The target is a winged helix-turn-helix transcriptional regulator from Candidatus Verstraetearchaeota; the chain used may be one domain of it.

Target sequence: MYRSTKVSAFSSSRTNIVPPLEILEESLKKICSRVLTDIQKKILLHIMENEHSELTISGYVKEISELLKIPESTVKWNLRLLRDLQFIEGGTIYRKGIPVKLTYSGLIVAEEIRRKIK

Starting binder, a 94-residue minibinder: QDDNEEILKAFEEYFLSGPISSARLLKYLKMFLEIYKFMKENDTGSEEDMEELVAMLEMLARYVEKFPGSFSDEIKKIAKKIKKEIKKLIKESR

The two are predicted to dock like this:
């Protein structure tokens, strides 16, 4: 079954129509860059830069606490918040041995944060 | 209201023109709802940020309701929850 004429026109249409998915992603990036705290931004960037090391939640807690000079309890709280926002996955209390990774949403937010820092 | 209405119109035209991944839609619904809760719980973000977020949530929920046969029961439940949250927000504003 071929797609409708509307789908064809949309995919090849004029530049004044912005795809809704891109609009949602731009809204996400704009809102999060303003509402996340500096600590939360730094944690998200650190995970993006170190995802290849496949650290667990406890590894990130210790490393970030030392890096940012803040209590481990503060790091734990912020990691849970980033997980609730769906920017990271893995490393829950029931899955401590699983590496913490960025989600797609976490990646696009972290990239936007990095871009603004220059 | 101009920019938000243009965004909503573009969103409706995109969804009406063809199928979109239900998994991706569900992910965005959940993510924007969590951001809404975060902003409310921490009293953070501007009124413009909140209005934009609510507009996105309302648009997504209305789209799900327009095409009930196209979406899973899970997505329909989330859309109904979003509608309830938006109605609550309106009542809290007066």
């Amino acid at each position: 079954m071929y797609r409708s004429t509307k789908v064809s026109a949309f995919s090849s249409s004029r530049t004044n129509i912005v795809p809704p998915l891109e609009i949602l992603e731009e809204s996400l990036k704009k809102i999060c860059s303003r509402v996340l705290t500096d600590i939360q931004k730094k944690i998200l960037l650190h995970i993006m830069e170190n995802e290849h090391s496949e650290l667990t939640i406890s590894g990130y807690v210790k490393e970030i606490s030392e890096l940012l000079k803040i209590p481990e309890s503060t790091v734990k709280w912020n990691l849970r918040l980033l997980r609730d926002l769906q920017f990271i996955e893995g490393g829950t209390i029931y899955r401590k041995g699983i590496p913490v990774k960025l989600t797609y949403s976490g990646l696009i937010v972290a990239e936007e944060i990095r871009r603004k820092i220059k | 209201q101009d920019d938000n209405e243009e965004i909503l119109k573009a969103f409706e035209e995109y969804f009406l023109s063809g199928p979109i991944s239900s998994a991706r839609l569900l992910k965005y619904l959940k993510m924007f709802l969590e951001i809404y809760k975060f902003m409310k719980e921490n009293d953070t973000g501007s009124e413009e940020d909140m209005e934009e977020l609510v507009a996105m949530l309302e648009m997504l929920a209305r789209y799900v309701e327009k095409f009930p046969g196209s979406f899973s029961d899970e997505i329909k439940k989330i859309a109904k929850k979003i509608k309830k949250e938006i109605k609550k927000l309106i009542k809290e504003s007066r």

Nothing here was tested at the bench: the structures are predicted, and each effect was called from a structure prediction model's interface score.

The first variant carried Phe11→Tyr, in the binder's first helix. It scored level with the starting design, so the edit is predicted to be harmless, and the starting design stayed the best design so far. Neither version was placed reliably on the target, so there are no dependable contacts to compare. Tyrosine keeps the aromatic ring of phenylalanine and adds a hydroxyl, a modest change, but the models can't show whether that is why the score held.

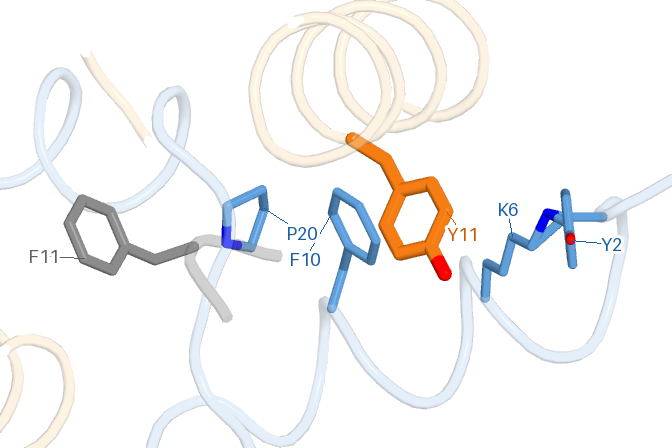
Close-up of Phe11→Tyr, with the old binder laid onto the new pose; the old side chain is gray, the new one orange, and the target's Tyr2, Lys6, Phe10 and Pro20 are blue. These views use one predicted model apiece and draw its polar contacts as dashes; only those that persist from model to model count as bonds in the text.

Next came Met31→Tyr, in the binder's second helix. This variant was inferior by the score and was dropped. The edit swaps a flexible, greasy side chain for a bulky aromatic one with a polar end. Again neither binder had a trustworthy position on the target, so the contacts don't explain the loss.

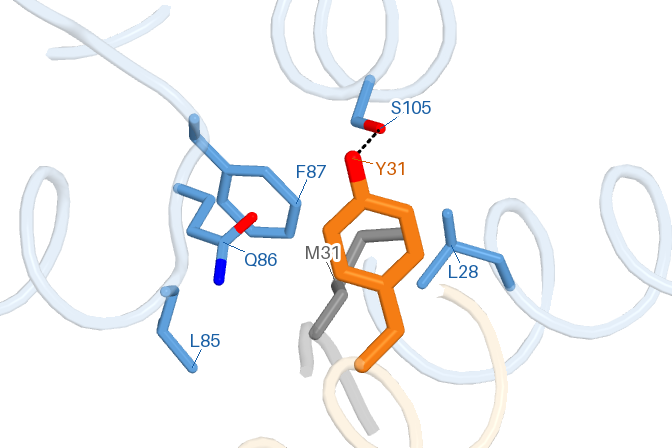
Close-up of Met31→Tyr, with the target's Leu28, Leu85, Gln86, Phe87 and Ser105.

The third variant combined Phe32→Trp in helix 2 with Asp49→Gln in helix 3. The pair is predicted to be harmful, and the starting design was kept. One edit enlarges an aromatic side chain, and the other removes a negative charge while staying polar. With no reliable pose before or after, and no variant that separates the two, neither can be blamed.

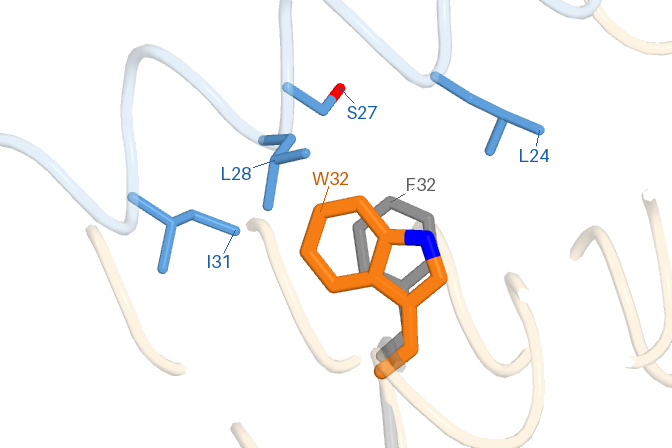
Close-up of Phe32→Trp, with the target's Leu24, Ser27, Leu28 and Ile31.

Tyr14→Arg, back in helix 1, was tried on the same starting design. By the score it made no real difference, so it is predicted to be harmless, and it was not carried forward. The old tyrosine had no dependable position, and the new arginine held no lasting contact with the target. A side chain that touches nothing on the target would be expected to matter little, even when it changes from aromatic to positively charged.

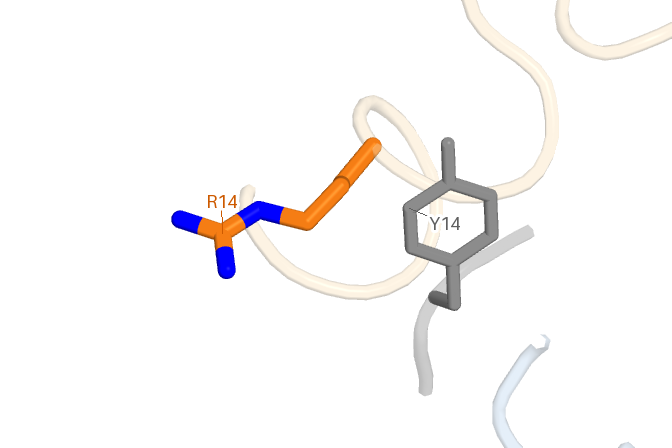
Close-up of Tyr14→Arg, with the old binder laid onto the new pose and no target residue close enough to be drawn.

Ile35→Leu, in helix 2, followed. This variant was superior by the score and became the best design so far. The isoleucine had no reliable placement to compare with, but the new leucine sat against the target's Ile31, Cys32 and Leu85. These two side chains have the same atoms in a different branching, so greasiness hardly changes; the gain probably comes from shape, with leucine fitting this oily patch better.

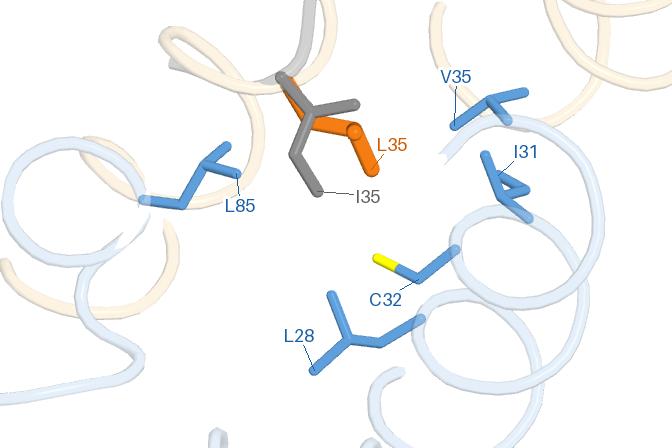
Close-up of Ile35→Leu, with the target's Leu28, Ile31, Cys32, Val35 and Leu85.

With Leu35 in place, Ala10→Tyr was tested in helix 1. It came out even, so it is predicted to be harmless, and the Leu35 design remained the best. The alanine had only grazed the target's Pro20, while the tyrosine reached the target's Phe10. The binder also shifted, bringing its Phe15 against Pro20 and its Phe32 against the target's Leu28. Those added contacts brought no predicted benefit, a reminder that more contacts need not mean a better score.

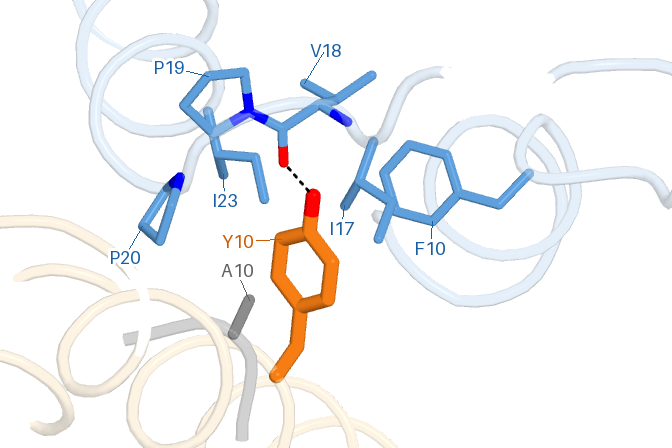
Close-up of Ala10→Tyr, with the target's Phe10, Ile17, Val18, Pro19, Pro20 and Ile23.

The next variant joined Tyr28→Leu and Glu34→Tyr, both in helix 2. It was inferior by the score, and both edits were discarded. Before the change, the binder's Tyr28 lay against the target's Leu21 and Leu24, and its Glu34 touched the target's Leu85. Afterwards the model no longer placed the binder with any confidence. Losing the ring at position 28 may have removed useful aromatic contact, but the two edits were made together, so that stays a guess.

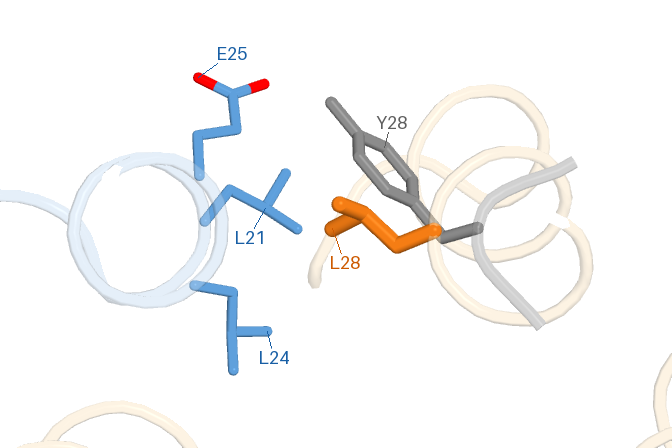
Close-up of Tyr28→Leu, with the target's Leu21, Leu24 and Glu25.

Position 31 came up again, this time as Met31→Val on the Leu35 design. The edit is predicted to be helpful, and the variant became the best design so far. The methionine had touched the target's Leu28 and Phe87; the valine kept Leu28 and met Gln86 instead. The binder moved a little as well, and its Lys30, Phe32 and Phe38 gained contact with the target's Gln86, Leu28 and Leu85 respectively. A likely reason is size: the smaller valine may let the neighboring side chains come closer.

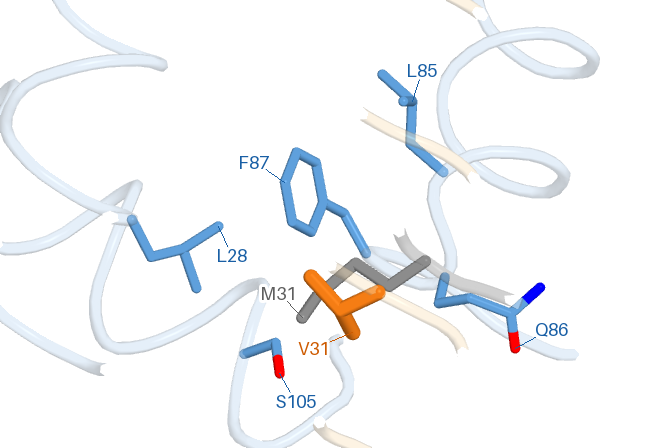
Close-up of Met31→Val, with the target's Leu28, Leu85, Gln86, Phe87 and Ser105.

Leu60→Tyr, in helix 3, was then tried on the design carrying Leu35 and Val31. It scored worse and is predicted to be harmful, so Leu60 stayed. Both side chains contacted the target's Leu24, so the contact itself was not lost. Around it, though, the pose changed: the binder's Tyr14, Lys30 and Glu52 let go of the target's Pro19, Gln86 and Ser27, while Val31 and Ala55 picked up the target's Phe87 and Lys6. Tyrosine is larger than leucine, and making room for it may have cost those other contacts.

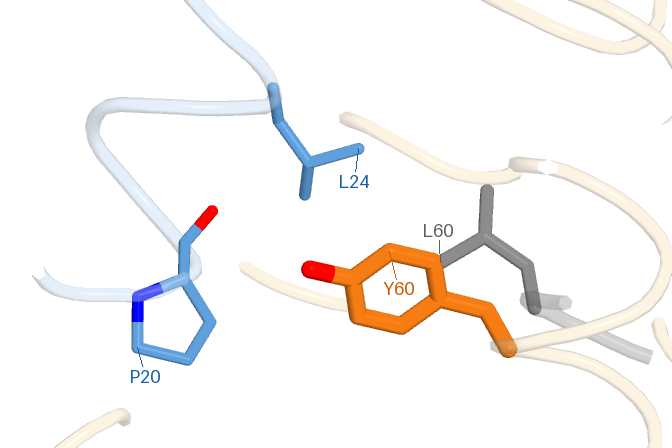
Close-up of Leu60→Tyr, with the target's Pro20 and Leu24.

Three edits went in together next: Ile7→Gln in helix 1, Leu25→Ala in helix 2 and Ile86→Ser in helix 4. The variant was superior by the score, and all three were carried forward. The old Ile7 had touched the target's Phe10, but Gln7 held nothing steadily, and positions 25 and 86 had no lasting contact either before or after. The binder shifted, with its Phe15, Phe38 and Glu52 gaining the target's Leu21, Leu36 and Ile31, while Tyr14 and Asp49 lost Pro20 and Ile31. All three edits make the side chain smaller or more polar, which is usually tolerable away from an interface, but the contacts don't show which of them helped.

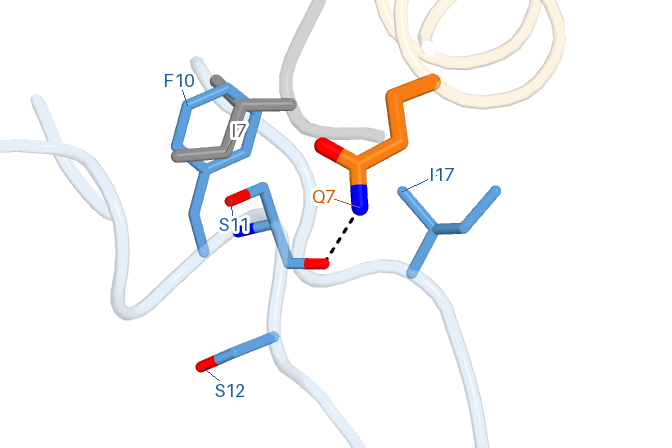
Close-up of Ile7→Gln, with the old binder laid onto the new pose and the target's Phe10, Ser11, Ser12 and Ile17.

On that design, Phe15→Leu in helix 1 was paired with Leu60→Glu in helix 3. The result was far inferior by the score, and neither edit was kept. Phe15 had rested on the target's Leu21, and Leu15 lost that contact. Glu60 still touched the target's Leu24, as Leu60 had. Putting a negative charge against a greasy leucine is unfavorable and could account for much of the drop, though this pair alone can't prove it.

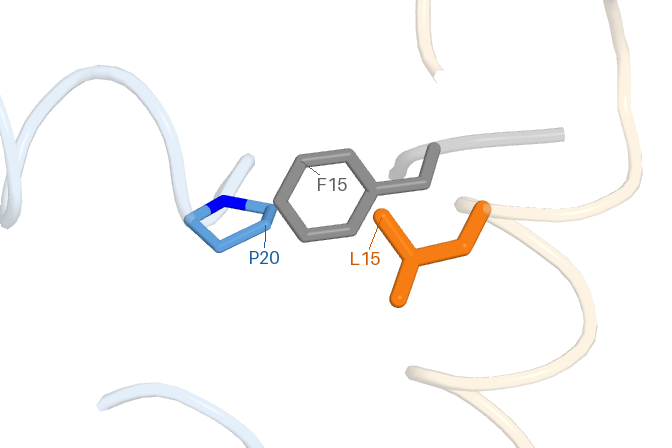
Close-up of Phe15→Leu, with the old binder laid onto the new pose and the target's Pro20.

Lys76→Arg, in helix 4, was the next single edit. It made no meaningful difference to the score and is predicted to be harmless; the best design so far was unchanged. Neither side chain had a lasting contact with the target, and the positive charge was preserved, which fits the flat result. The pose did move enough for the binder's Phe15 to leave the target's Leu21.

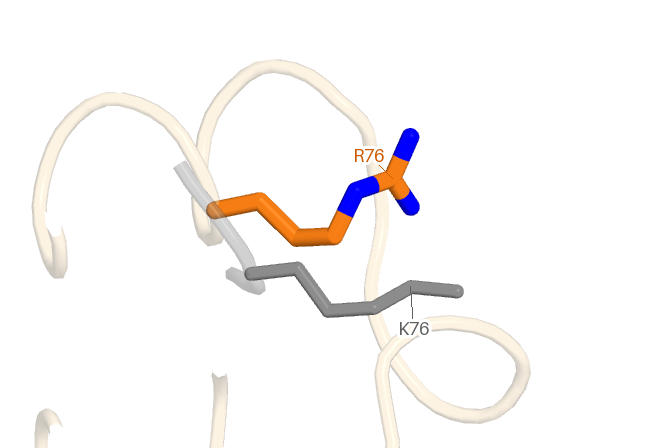
Close-up of Lys76→Arg, with no target residue close enough to be drawn.

Phe11→Pro returned to helix 1. This too scored about level, a predicted harmless edit that was not adopted. Phe11 had lain against the target's Pro20, and Pro11 touched nothing steadily. The shift also cost Phe15 its contact with the target's Leu21, and Tyr28 its contact and hydrogen bond with the target's Glu25. Proline often disturbs a helix, so the level score is surprising, and the contacts don't explain it.

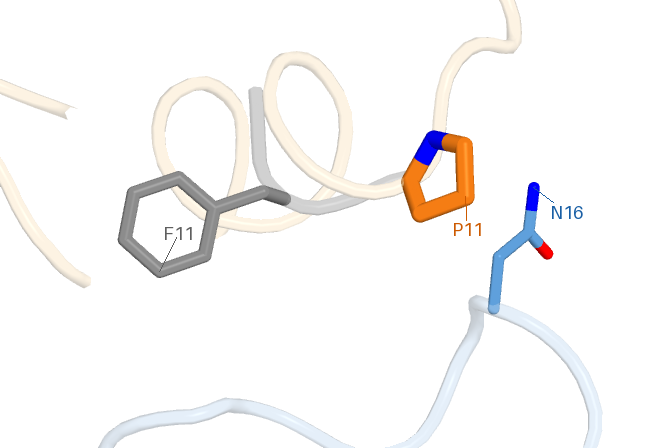
Close-up of Phe11→Pro, with the old binder laid onto the new pose and the target's Asn16.

Another triple followed: Phe11→Ile in helix 1, Lys30→Thr in helix 2 and Met56→Tyr in helix 3. It was inferior by the score, and none of the three was kept. Ile11 held the target's Pro20 and added Ile23, and Thr30 made fuller contact with the target's Gln86 than Lys30 had. Tyr56 gained a hydrogen bond to the target's Ser27 but gave up the Ile23 that Met56 had touched. Elsewhere, the binder's Phe38 lost the target's Leu85, and Glu52 lost Ser27 and Ile31. Those losses may outweigh the gains, but the edits can't be told apart.

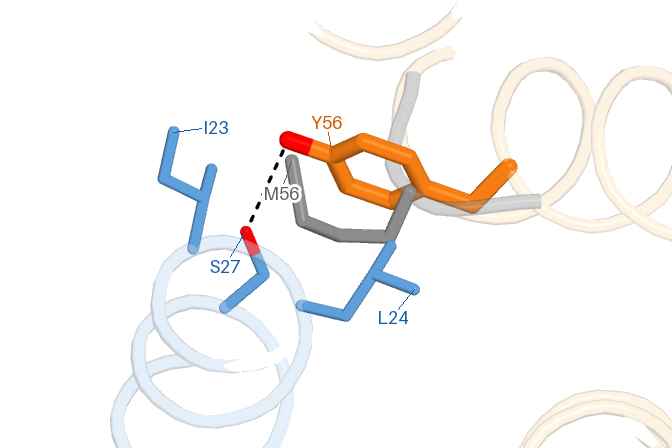
Close-up of Met56→Tyr, with the target's Ile23, Leu24 and Ser27.

Phe15→Val was then tested by itself. The score stayed about the same, so the edit is predicted to be harmless, and Phe15 was retained. The phenylalanine's contact with the target's Leu21 disappeared, and the smaller valine found no steady replacement. That suggests this helix 1 contact contributes little to the predicted interface.

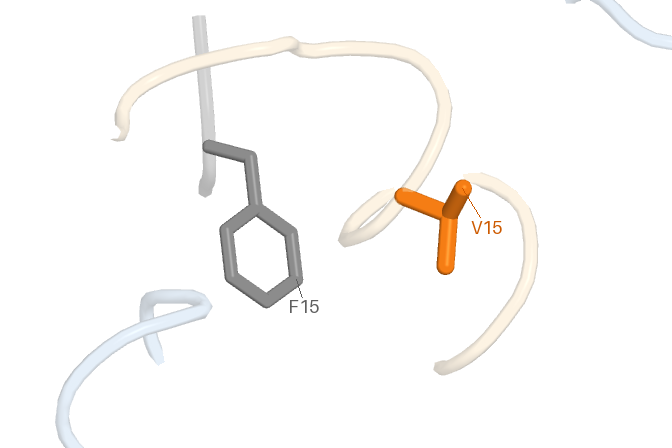
Close-up of Phe15→Val, with the old binder laid onto the new pose and no target residue close enough to be drawn.

Tyr28→Phe in helix 2 and Glu52→Ile in helix 3 were tried together. The pair is predicted to be helpful, and this variant became the best design so far. Tyr28 had touched the target's Leu21, Leu24 and Glu25, with a hydrogen bond to Glu25; Phe28 gave up that bond, kept all three neighbors and added the target's Tyr104. Glu52 had a hydrogen bond to the target's Ser27 and a salt bridge with its Lys30. Ile52 lost both but still lay against Ser27, Lys30 and Ile31. Greasier side chains probably suit the oily parts of these two spots, although the gain can't be divided between them.

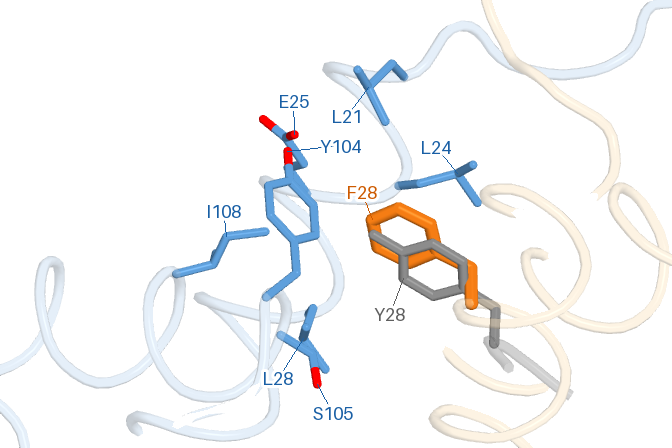
Close-up of Tyr28→Phe, with the target's Leu21, Leu24, Glu25, Leu28, Tyr104, Ser105 and Ile108.

The next variant carried Phe38→Tyr in helix 2, Glu47→Asp in helix 3 and Ile75→Asp in helix 4. It was inferior by the score, and all three edits were dropped. Phe38 had sat among the target's Val35, Leu81 and Leu85. Tyr38 kept Val35 and Leu85, lost Leu81, and formed hydrogen bonds to the target's Gln40 and to the backbone of Val35. Positions 47 and 75 had no lasting target contact in either version. New hydrogen bonds may not repay a polar group placed in a greasy pocket, but the other two edits could also have contributed.

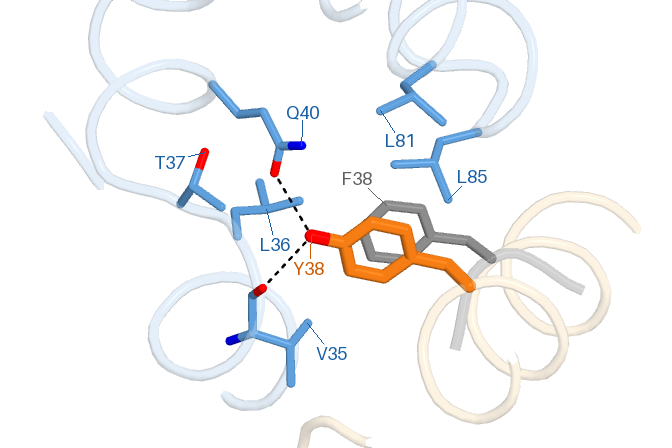
Close-up of Phe38→Tyr, with the target's Val35, Leu36, Thr37, Gln40, Leu81 and Leu85.

Finally, Phe28→His and Glu34→Trp in helix 2 were joined with Ile52→Val in helix 3. This variant was far inferior by the score and was rejected. The contacts of Phe28 with the target's Leu21, Leu24, Glu25 and Tyr104, of Glu34 with Leu85, and of Ile52 with Ser27, Lys30 and Ile31 could no longer be relied on, because the binder lost its trusted placement. Histidine is more polar than phenylalanine and so a poorer match for the leucines, but the trio can't be untangled.

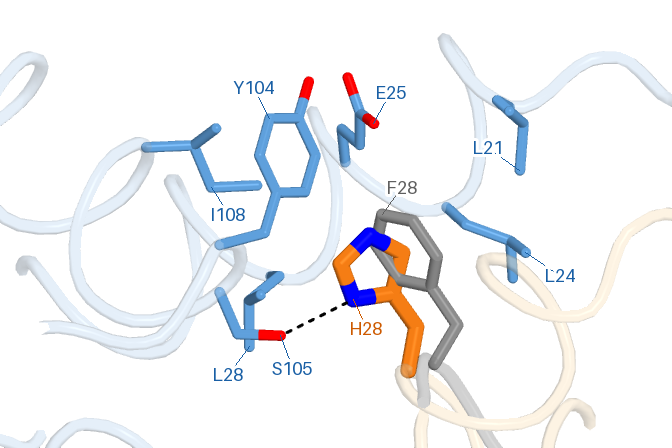
Close-up of Phe28→His, with the target's Leu21, Leu24, Glu25, Leu28, Tyr104, Ser105 and Ile108.

The overall best is therefore the Tyr28→Phe/Glu52→Ile variant, which also carries Ile7→Gln, Leu25→Ala, Met31→Val, Ile35→Leu and Ile86→Ser. It is far superior to the starting design by the score, and its predicted pose is now a confident one.

Final binder: QDDNEEQLKAFEEYFLSGPISSARALKFLKVFLELYKFMKENDTGSEEDMEILVAMLEMLARYVEKFPGSFSDEIKKIAKKIKKESKKLIKESR

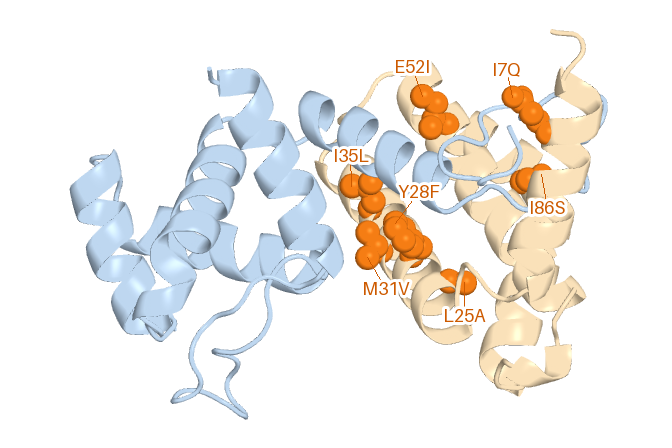
The whole final complex, with the target in pale blue, the binder in pale orange, and the side chains that differ from the start as orange spheres.

What the predictions favor is a binder whose second and third helices lay greasy side chains along the target's leucine- and isoleucine-rich helices. In helix 2, position 35 favors leucine over isoleucine against the target's Ile31 and Cys32. Position 31 favors a small, greasy valine over methionine, while tyrosine scored worse there in the starting design. Position 28 seems to want an aromatic, preferably phenylalanine, near the target's Leu21, Leu24 and Tyr104; leucine and histidine both appeared in losing combinations. Phenylalanine looks the safer choice at position 38, beside the target's Val35, Leu81 and Leu85, since tyrosine there came with a loss, though not alone.

In helix 3, leucine is favored at position 60, against the target's Leu24. Tyrosine was worse by itself, and glutamate was part of a far worse pair; because Phe15→Val alone was harmless, the glutamate is the likelier culprit, though Phe15→Leu was never tested alone. Isoleucine at position 52 came in with a gain, and methionine at 56 is best left alone, with both judgments resting on combined edits. Charge still has a place at the rim, where the final model pairs the binder's Glu48 with the target's Lys30 and its Asp49 with the target's Arg34.

Helix 1 is more forgiving: single edits at positions 10, 11, 14 and 15 left the score about level, though those at 14 and the first at 11 were judged without a reliable pose. The main things to avoid are polar or charged groups facing the target's leucines, and oversized side chains where a smaller greasy one already fits.